# Mutating a nanobody against a Methylococcus UPF0250 protein

The target was UPF0250 protein GNH96_02860 from Methylococcus: MSLDELLDFPCEFPIKVFGSAEGGFAASVEAAVRLAAPELEEVSVTVRASGGGRFVAVTVTITASSQAQIEAIYGRIGTLPGVLMVL

The starting binder was a 122-residue nanobody: EVQLQASGGGFVQPGGSLRLSCAASGAISSDDPRGWFRQAPGKEREFVSAINSGIFEQHYYADSVKGRFTISRDNSKNTVYLQMNSLRAEDTATYYCAWIEVDDDDDFVFYWGQGTQVTVSS

Predicted starting complex, target first:
Amino acid sequence: MSLDELLDFPCEFPIKVFGSAEGGFAASVEAAVRLAAPELEEVSVTVRASGGGRFVAVTVTITASSQAQIEAIYGRIGTLPGVLMVL
Amino acid sequence: EVQLQASGGGFVQPGGSLRLSCAASGAISSDDPRGWFRQAPGKEREFVSAINSGIFEQHYYADSVKGRFTISRDNSKNTVYLQMNSLRAEDTATYYCAWIEVDDDDDFVFYWGQGTQVTVSS
Repeated sequence: MSLDELLDFPCEFPIKVFGSAEGGFAASVEAAVRLAAPELEEVSVTVRASGGGRFVAVTVTITASSQAQIEAIYGRIGTLPGVLMVL
Repeated sequence: EVQLQASGGGFVQPGGSLRLSCAASGAISSDDPRGWFRQAPGKEREFVSAINSGIFEQHYYADSVKGRFTISRDNSKNTVYLQMNSLRAEDTATYYCAWIEVDDDDDFVFYWGQGTQVTVSS
């Protein structure tokens, strides 16, 4: 079953990124999202410390337009230094 | 509450193989990310591998273990595995499994198992 069958696009879609607590990590994640999907207008970013402060959880919420857009974003984020997982 | 039982450690010669297992019980989701960390004496706990089964199942590895270690899971047994091949002396560490829960406030909560010792020595 594909995301196109599960979701009605456009829709709000939270992308959760778990990574190292290094300076600028959240900005790098947002930049990766915007590079992968330059058509995005608003992007909401929240950051939480996790794992006793050694890790951060970055949530980037977008208005997703297609499964292909989401896949491109995940692929771009996965290339960033410091990324441990993308949910 | 999640309870984790790790096993499969031991002594092995360089170039050898081991398979670690970690069984989980309690209030778990089959979609929770899970993985392995390790800690050598005098060093900080470091990431080894993780598996995520959210939108797309994805496997993650630290650069130091890529190509040698393979993570897998068996959801029918709530178990995550780490196949460790081509072991080296620097892989010697206590290996910890972890389950990662994302709560209603989008916080990440780590559940840790007891460690299992892996010693690679000739």

The target site spanned strands carrying K16, F18, R48 to S50, F55 and L84 to L87, a loop containing G51 and G52, and helices carrying L3, I70, E71 and Y74. Numbering runs sequentially along each chain, without an antibody scheme.

All structures and effects here are unverified predictions from a structural model. Each mutant was compared with the parent sequence, meaning the best design up to that point. Mutations always refer to the nanobody.

## P33L/A50V/I55R/F108N

This mutant, which altered all three CDRs, was predicted to impair binding. Neither it nor the starting nanobody could be placed reliably on the target, so contacts offered no explanation.

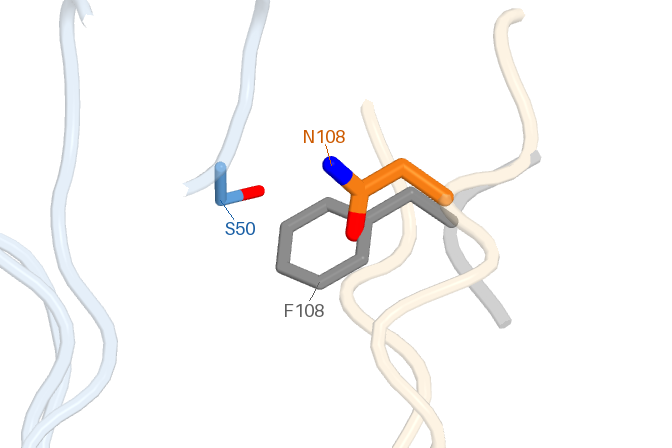
F108N near target S50, with the old binder overlaid on the new pose, the old side chain gray, the new one orange and the target blue. The close-ups each come from a single predicted structure, whose polar contacts are dashed; only those that persist from model to model count as bonds in the text.

## R34K

Predicted binding was essentially unchanged by R34K. The CDR1 swap preserved a positive charge, and the lysine found no lasting contact with the target. The starting sequence remained the parent.

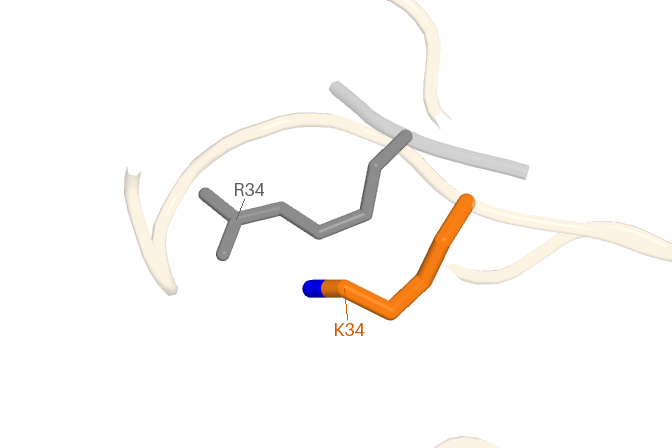
R34K, with no target residue near enough to draw.

## F108L

F108L was predicted to improve binding greatly. Where the model had been unable to settle on a pose, CDR3's L108 now nestled against target F18 and F55, and its backbone hydrogen-bonded to target S50. Leucine is greasy like phenylalanine but smaller and more flexible, so it may have fitted these aromatic rings better. This became the parent sequence.

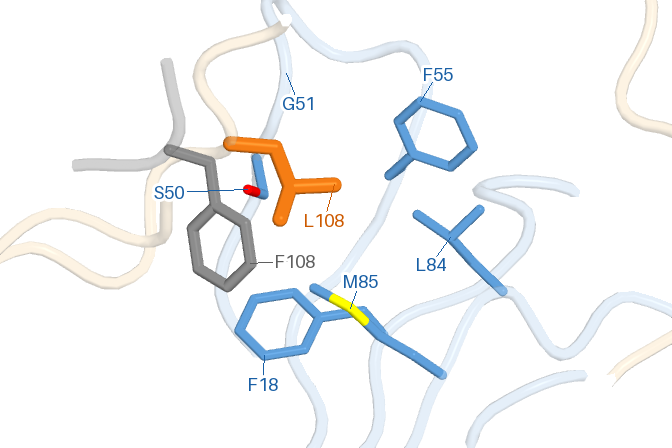
F108L among target F18, S50, F55 and M85, with the old binder overlaid on the new pose.

## F56L/V102N/D105S/D106N

Together, these mutations were predicted to impair binding severely, and the pose became uncertain. In the parent, CDR2's F56 lay against target L3, I70, E71 and Y74. In CDR3, V102 touched target F18 and L87, D105's backbone bonded to target R48, and D106 formed a salt bridge with target K16. Hydrophobic packing and charge pairing were both at stake, so no single mutation could be blamed.

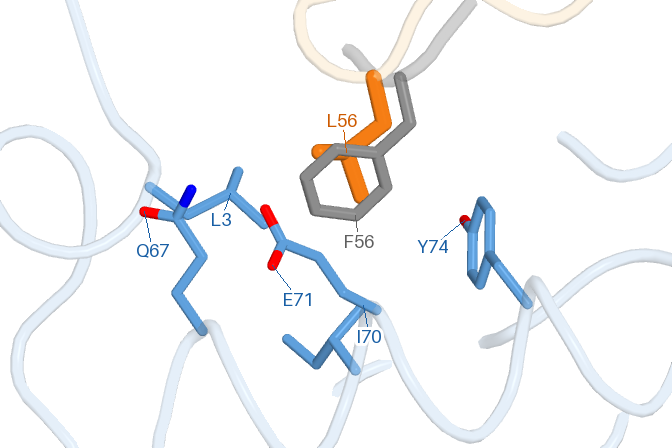
F56L beside target L3, I70, E71 and Y74.

## Q58S/D107E

The model predicted that Q58S/D107E would improve binding. CDR2's residue 58 gave up its contact with target Y74. The longer E107 kept aspartate's hydrogen bond to the target G51 backbone and added packing against target S50, while neighbouring D106 gained a salt bridge to target R48. A better-seated CDR3 was a plausible cause, though neither mutation was tried alone. Both were carried forward.

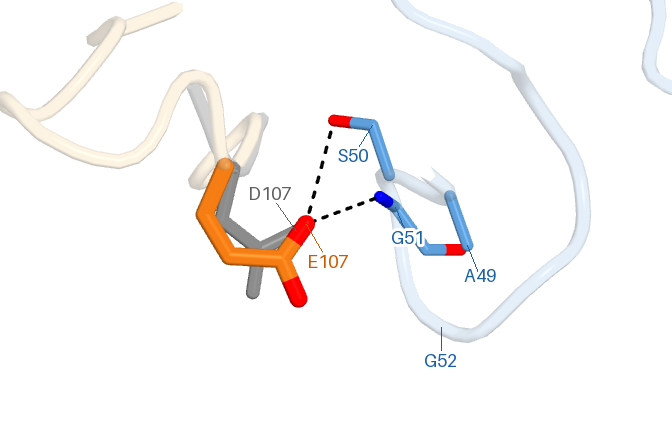
D107E alongside target A49, S50, G51 and G52.

## P33V/F56H

A large impairment of binding was predicted for this pair. V33 still touched target M85, as the proline had, but H56 retained only E71 of the phenylalanine's partners, losing target L3, I70 and Y74. The smaller, more polar ring probably suited this largely hydrophobic patch poorly, although P33V could have contributed.

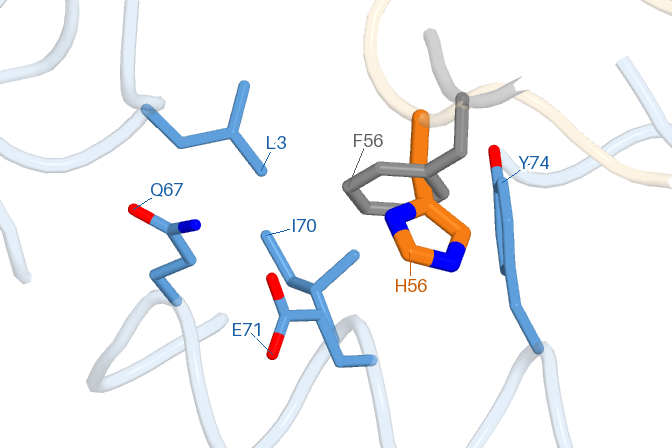
F56H facing target L3, I70, E71 and Y74.

## D104E/D105Y

These CDR3 mutations left predicted binding about where it was, and were not kept. Residue 104 only grazed target R48 before and after. Residue 105 bonded to that arginine through its backbone, which likely explained why tyrosine could stand in for aspartate.

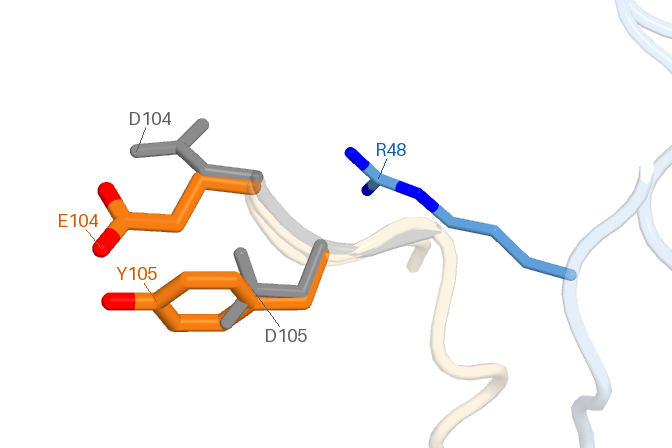
D104E and D105Y near target R48.

## S53T

S53T made no appreciable difference to predicted binding. Neither serine nor threonine at this CDR2 position engaged the target consistently, and the parent sequence stood.

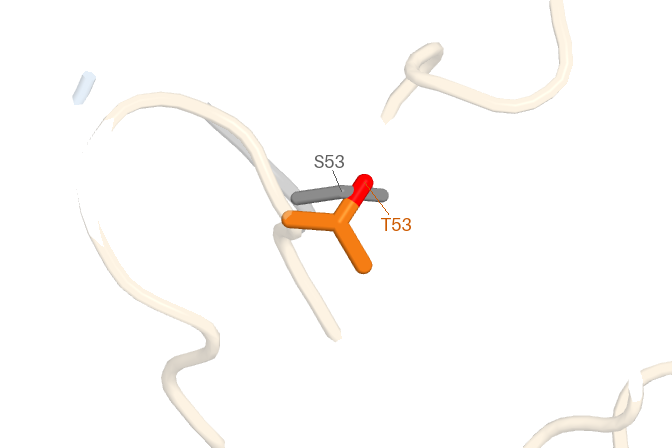
S53T, with no target residue within drawing range.

## N52T/I55P

This CDR2 pair was predicted to improve binding. N52 had hydrogen-bonded to the target V86 backbone, whereas T52 rested against target M85 and L87, which may have suited its methyl group. P55 kept isoleucine's contacts with target L3, F13 and Y74 and possibly stiffened the loop. Nanobody P33 also reached target L87, although F56 lost target I70 and D105 lost its backbone bond. The mutant became the parent sequence.

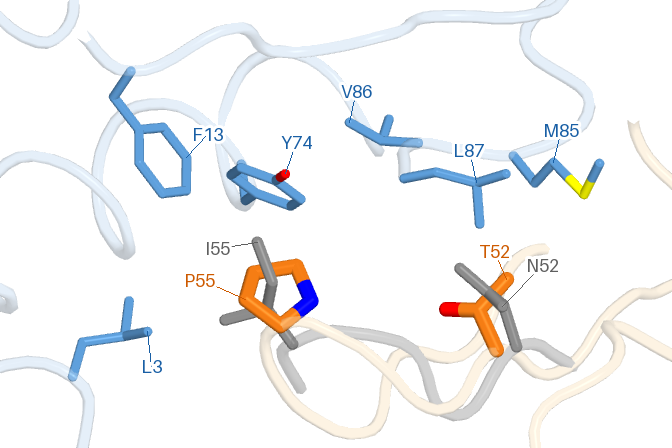
N52T and I55P with target L3, F13, Y74, M85 and L87.

## E107I/L108P

Binding was predicted to be heavily impaired by E107I/L108P. Isoleucine lost glutamate's hydrogen bond to target G51 and merely brushed target R48. P108 still touched target F18, but lost target F55 and the backbone bond to S50. Proline has no amide hydrogen to donate and restricts the backbone, either of which could have unsettled this stretch of CDR3.

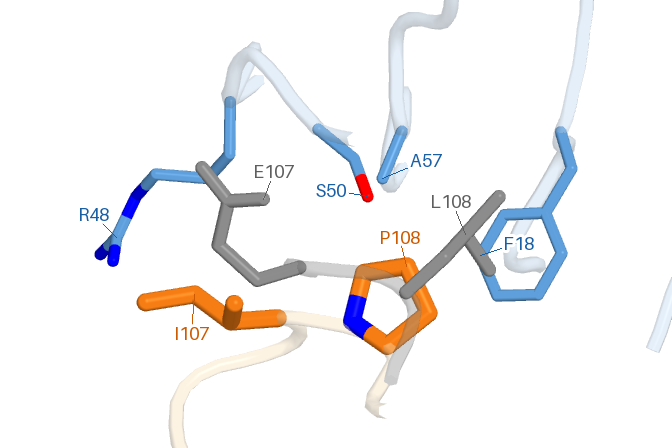
E107I and L108P near target F18, R48 and S50, with the old binder overlaid on the new pose.

## F56L/I100F/D105H/L108Q

This combination was predicted to impair binding sharply. The nanobody shifted on the target. L56 held target Y74 and picked up V86 but lost L3 and E71, while the polar Q108 left target F18 and F55. H105 made no persistent contact. F100 added target F18 to its M85 contact, which apparently could not compensate.

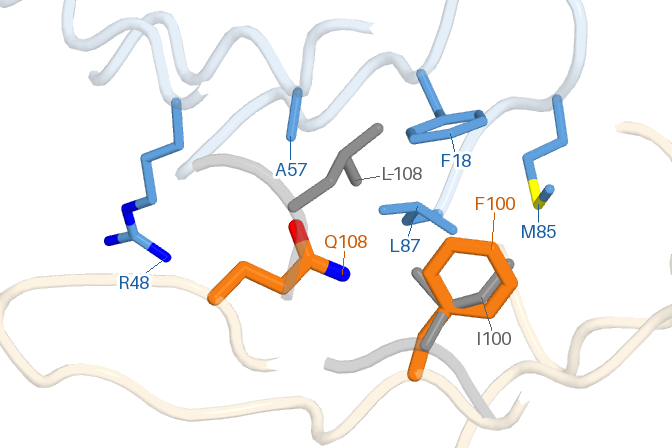
I100F and L108Q near target F18, R48, M85 and L87, with the old binder overlaid on the new pose.

## I100L/D106N

I100L/D106N was predicted to impair binding. Leucine preserved the contact with target M85. N106 hydrogen-bonded to target K16 and kept the backbone bond to S50, but being neutral it lost the salt bridges to target K16 and R48. The missing charge was the likelier cause.

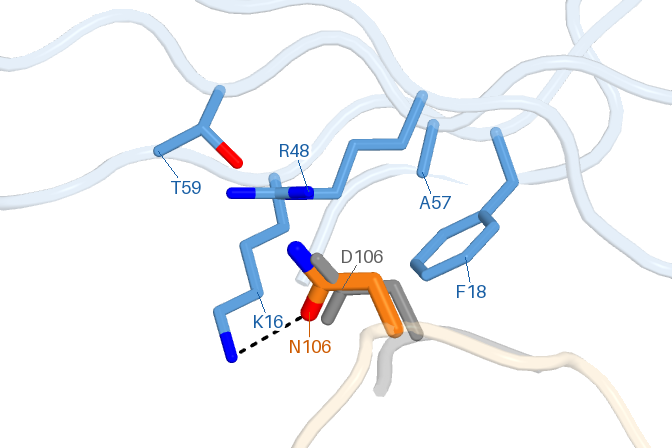
D106N with target K16, F18, R48 and A57.

## G54A/S58N/E101K/V109T

Here the prediction was for improved binding. The mutated residues did little directly: A54 skimmed target L87 much as glycine had, N58 skimmed target Y74, and positions 101 and 109 stayed out of steady contact. Elsewhere, P55 traded target L3 for L87, F56 regained target I70, and D105 recovered its backbone bond to target R48. The benefit may have come from loop shape, but could not be assigned to one mutation. All four entered the parent sequence.

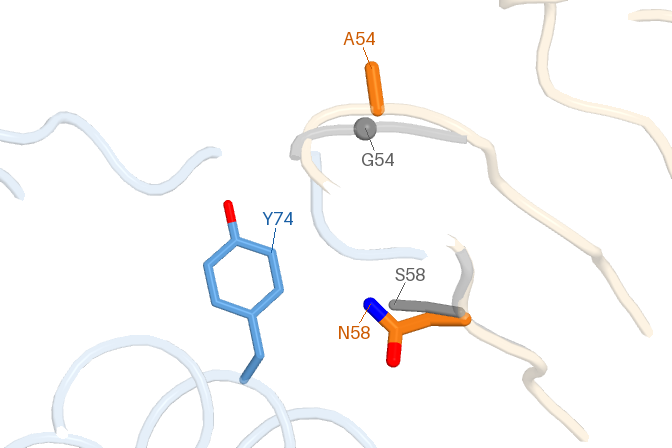
G54A and S58N, with target Y74.

## F56V/I100N/E107Y/L108M

Predicted binding was greatly impaired in this mutant. The small V56 reached only target L3, and the polar N100 hardly met target M85. Y107 lost the bond to target G51 but kept one to G52. M108 exchanged target F55 for M85 and added a backbone bond to G51. With D106 also losing its salt bridge to target R48, the damage seemed spread across both loops.

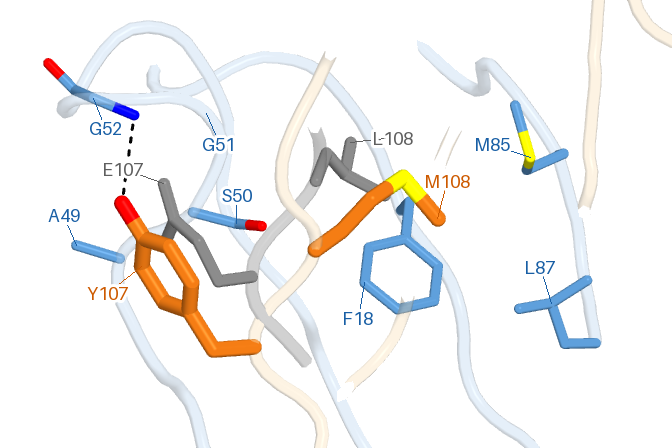
E107Y and L108M among target F18, A49, S50, G51, G52 and M85.

## T52N/V102P/D106T/L108S

These substitutions were predicted to impair binding drastically. N52 went back to bonding with the target V86 backbone instead of packing on M85 and L87. P102 and S108 disengaged, and T106 merely rested on target R48 without salt bridges. All three CDR3 positions had previously touched target F18, so uncovering that ring probably mattered.

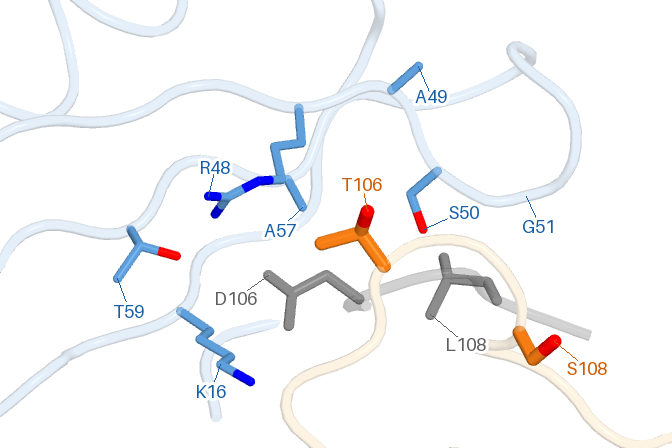
D106T and L108S near target K16, R48, S50 and A57.

## E107Q

Predicted binding held steady with E107Q, and the parent sequence was retained. Glutamine hydrogen-bonded to the backbone of target A49 instead of G51 and G52. This suggested that a polar side chain able to reach the backbone was enough here, without a negative charge.

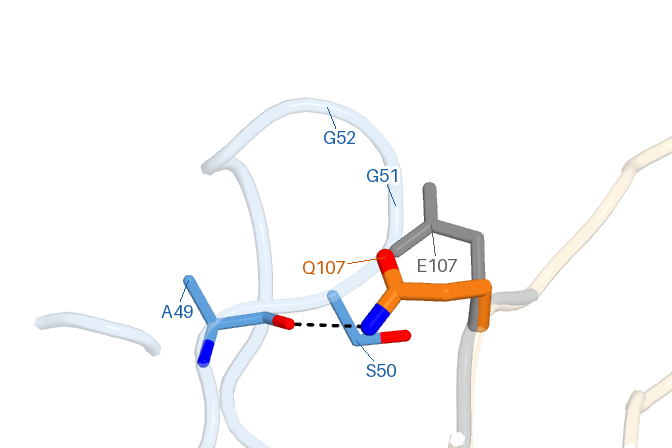
E107Q beside target A49, S50, G51 and G52.

## P55I/E107H

The model predicted impaired binding for P55I/E107H. I55 kept target Y74 and touched L3 and F13 in place of L87. H107 only brushed target A49 and S50 and, unlike glutamine, found no replacement hydrogen bond. Either that loss or a looser CDR2 could have been responsible.

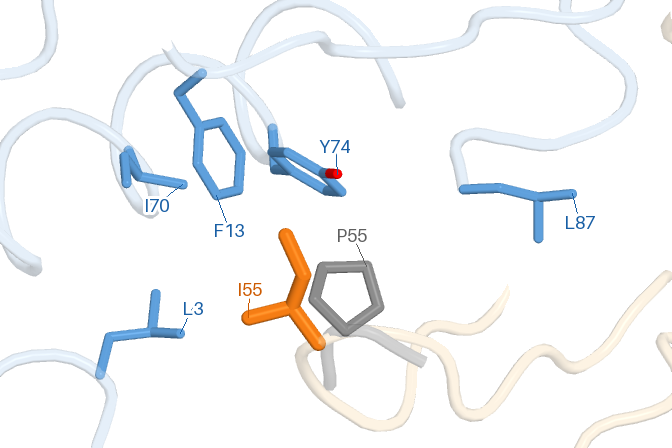
P55I with target L3, F13, Y74 and L87.

## P33D/T52M/F56L/D105M

This set was predicted to impair binding severely, and no reliable pose remained. In the parent, P33 and T52 both covered target M85 and L87, F56 lay on the helices, and D105 made its backbone bond. A charge beside those greasy strand residues and the loss of the F56 ring were plausible culprits, but could not be separated.

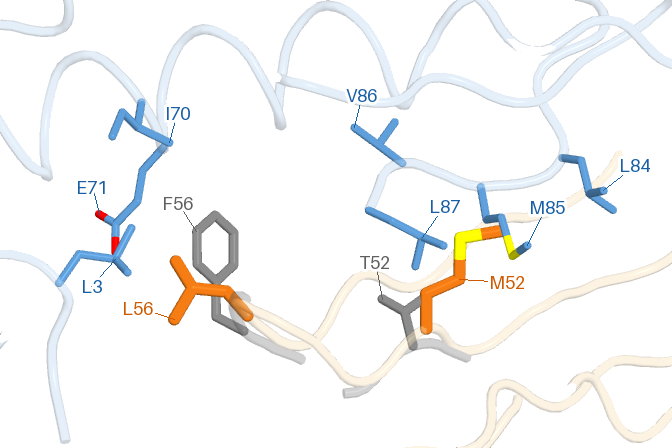
T52M and F56L near target L3, I70, E71, M85 and L87, with the mutant overlaid on the parent's pose.

## The resulting nanobody

The best design carried N52T/G54A/I55P/Q58N/E101K/D107E/F108L/V109T, had a confidently modelled interface, and was predicted to bind far better than the start.

Its sequence was: EVQLQASGGGFVQPGGSLRLSCAASGAISSDDPRGWFRQAPGKEREFVSAITSAPFENHYYADSVKGRFTISRDNSKNTVYLQMNSLRAEDTATYYCAWIKVDDDDELTFYWGQGTQVTVSS

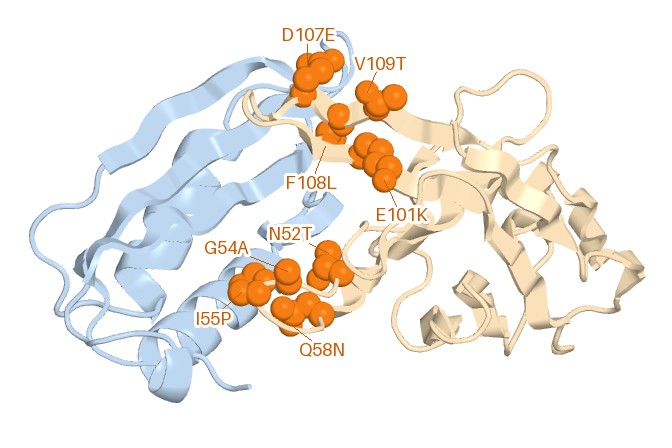
The final complex, with the target pale blue, the nanobody pale orange and side chains that differ from the start as orange spheres.

## What this target wants

The predictions favored hydrophobic cover for the target's strands. Leucine at nanobody position 108, against target F18 and F55, gave the only improvement traced to a single mutation. Nanobody V102 shared F18, and F37 and F110 shared F55. Nanobody P33, T52 and I100 covered target M85, while framework F47 and Y60 met target L84, with Y60 also bonding to the V86 backbone.

On the helices, they favored phenylalanine at position 56, with P55 beside it on target Y74. On the polar side, they favored aspartate at 106 to pair with target K16 and R48, and glutamate or glutamine at 107 to bond with the target backbone. Positions 53, 104 and 105 tolerated some change.

The modelled results argued against replacing F56 with something smaller, neutralizing D106, or putting proline or a polar residue at 108, though each was tried only alongside other mutations.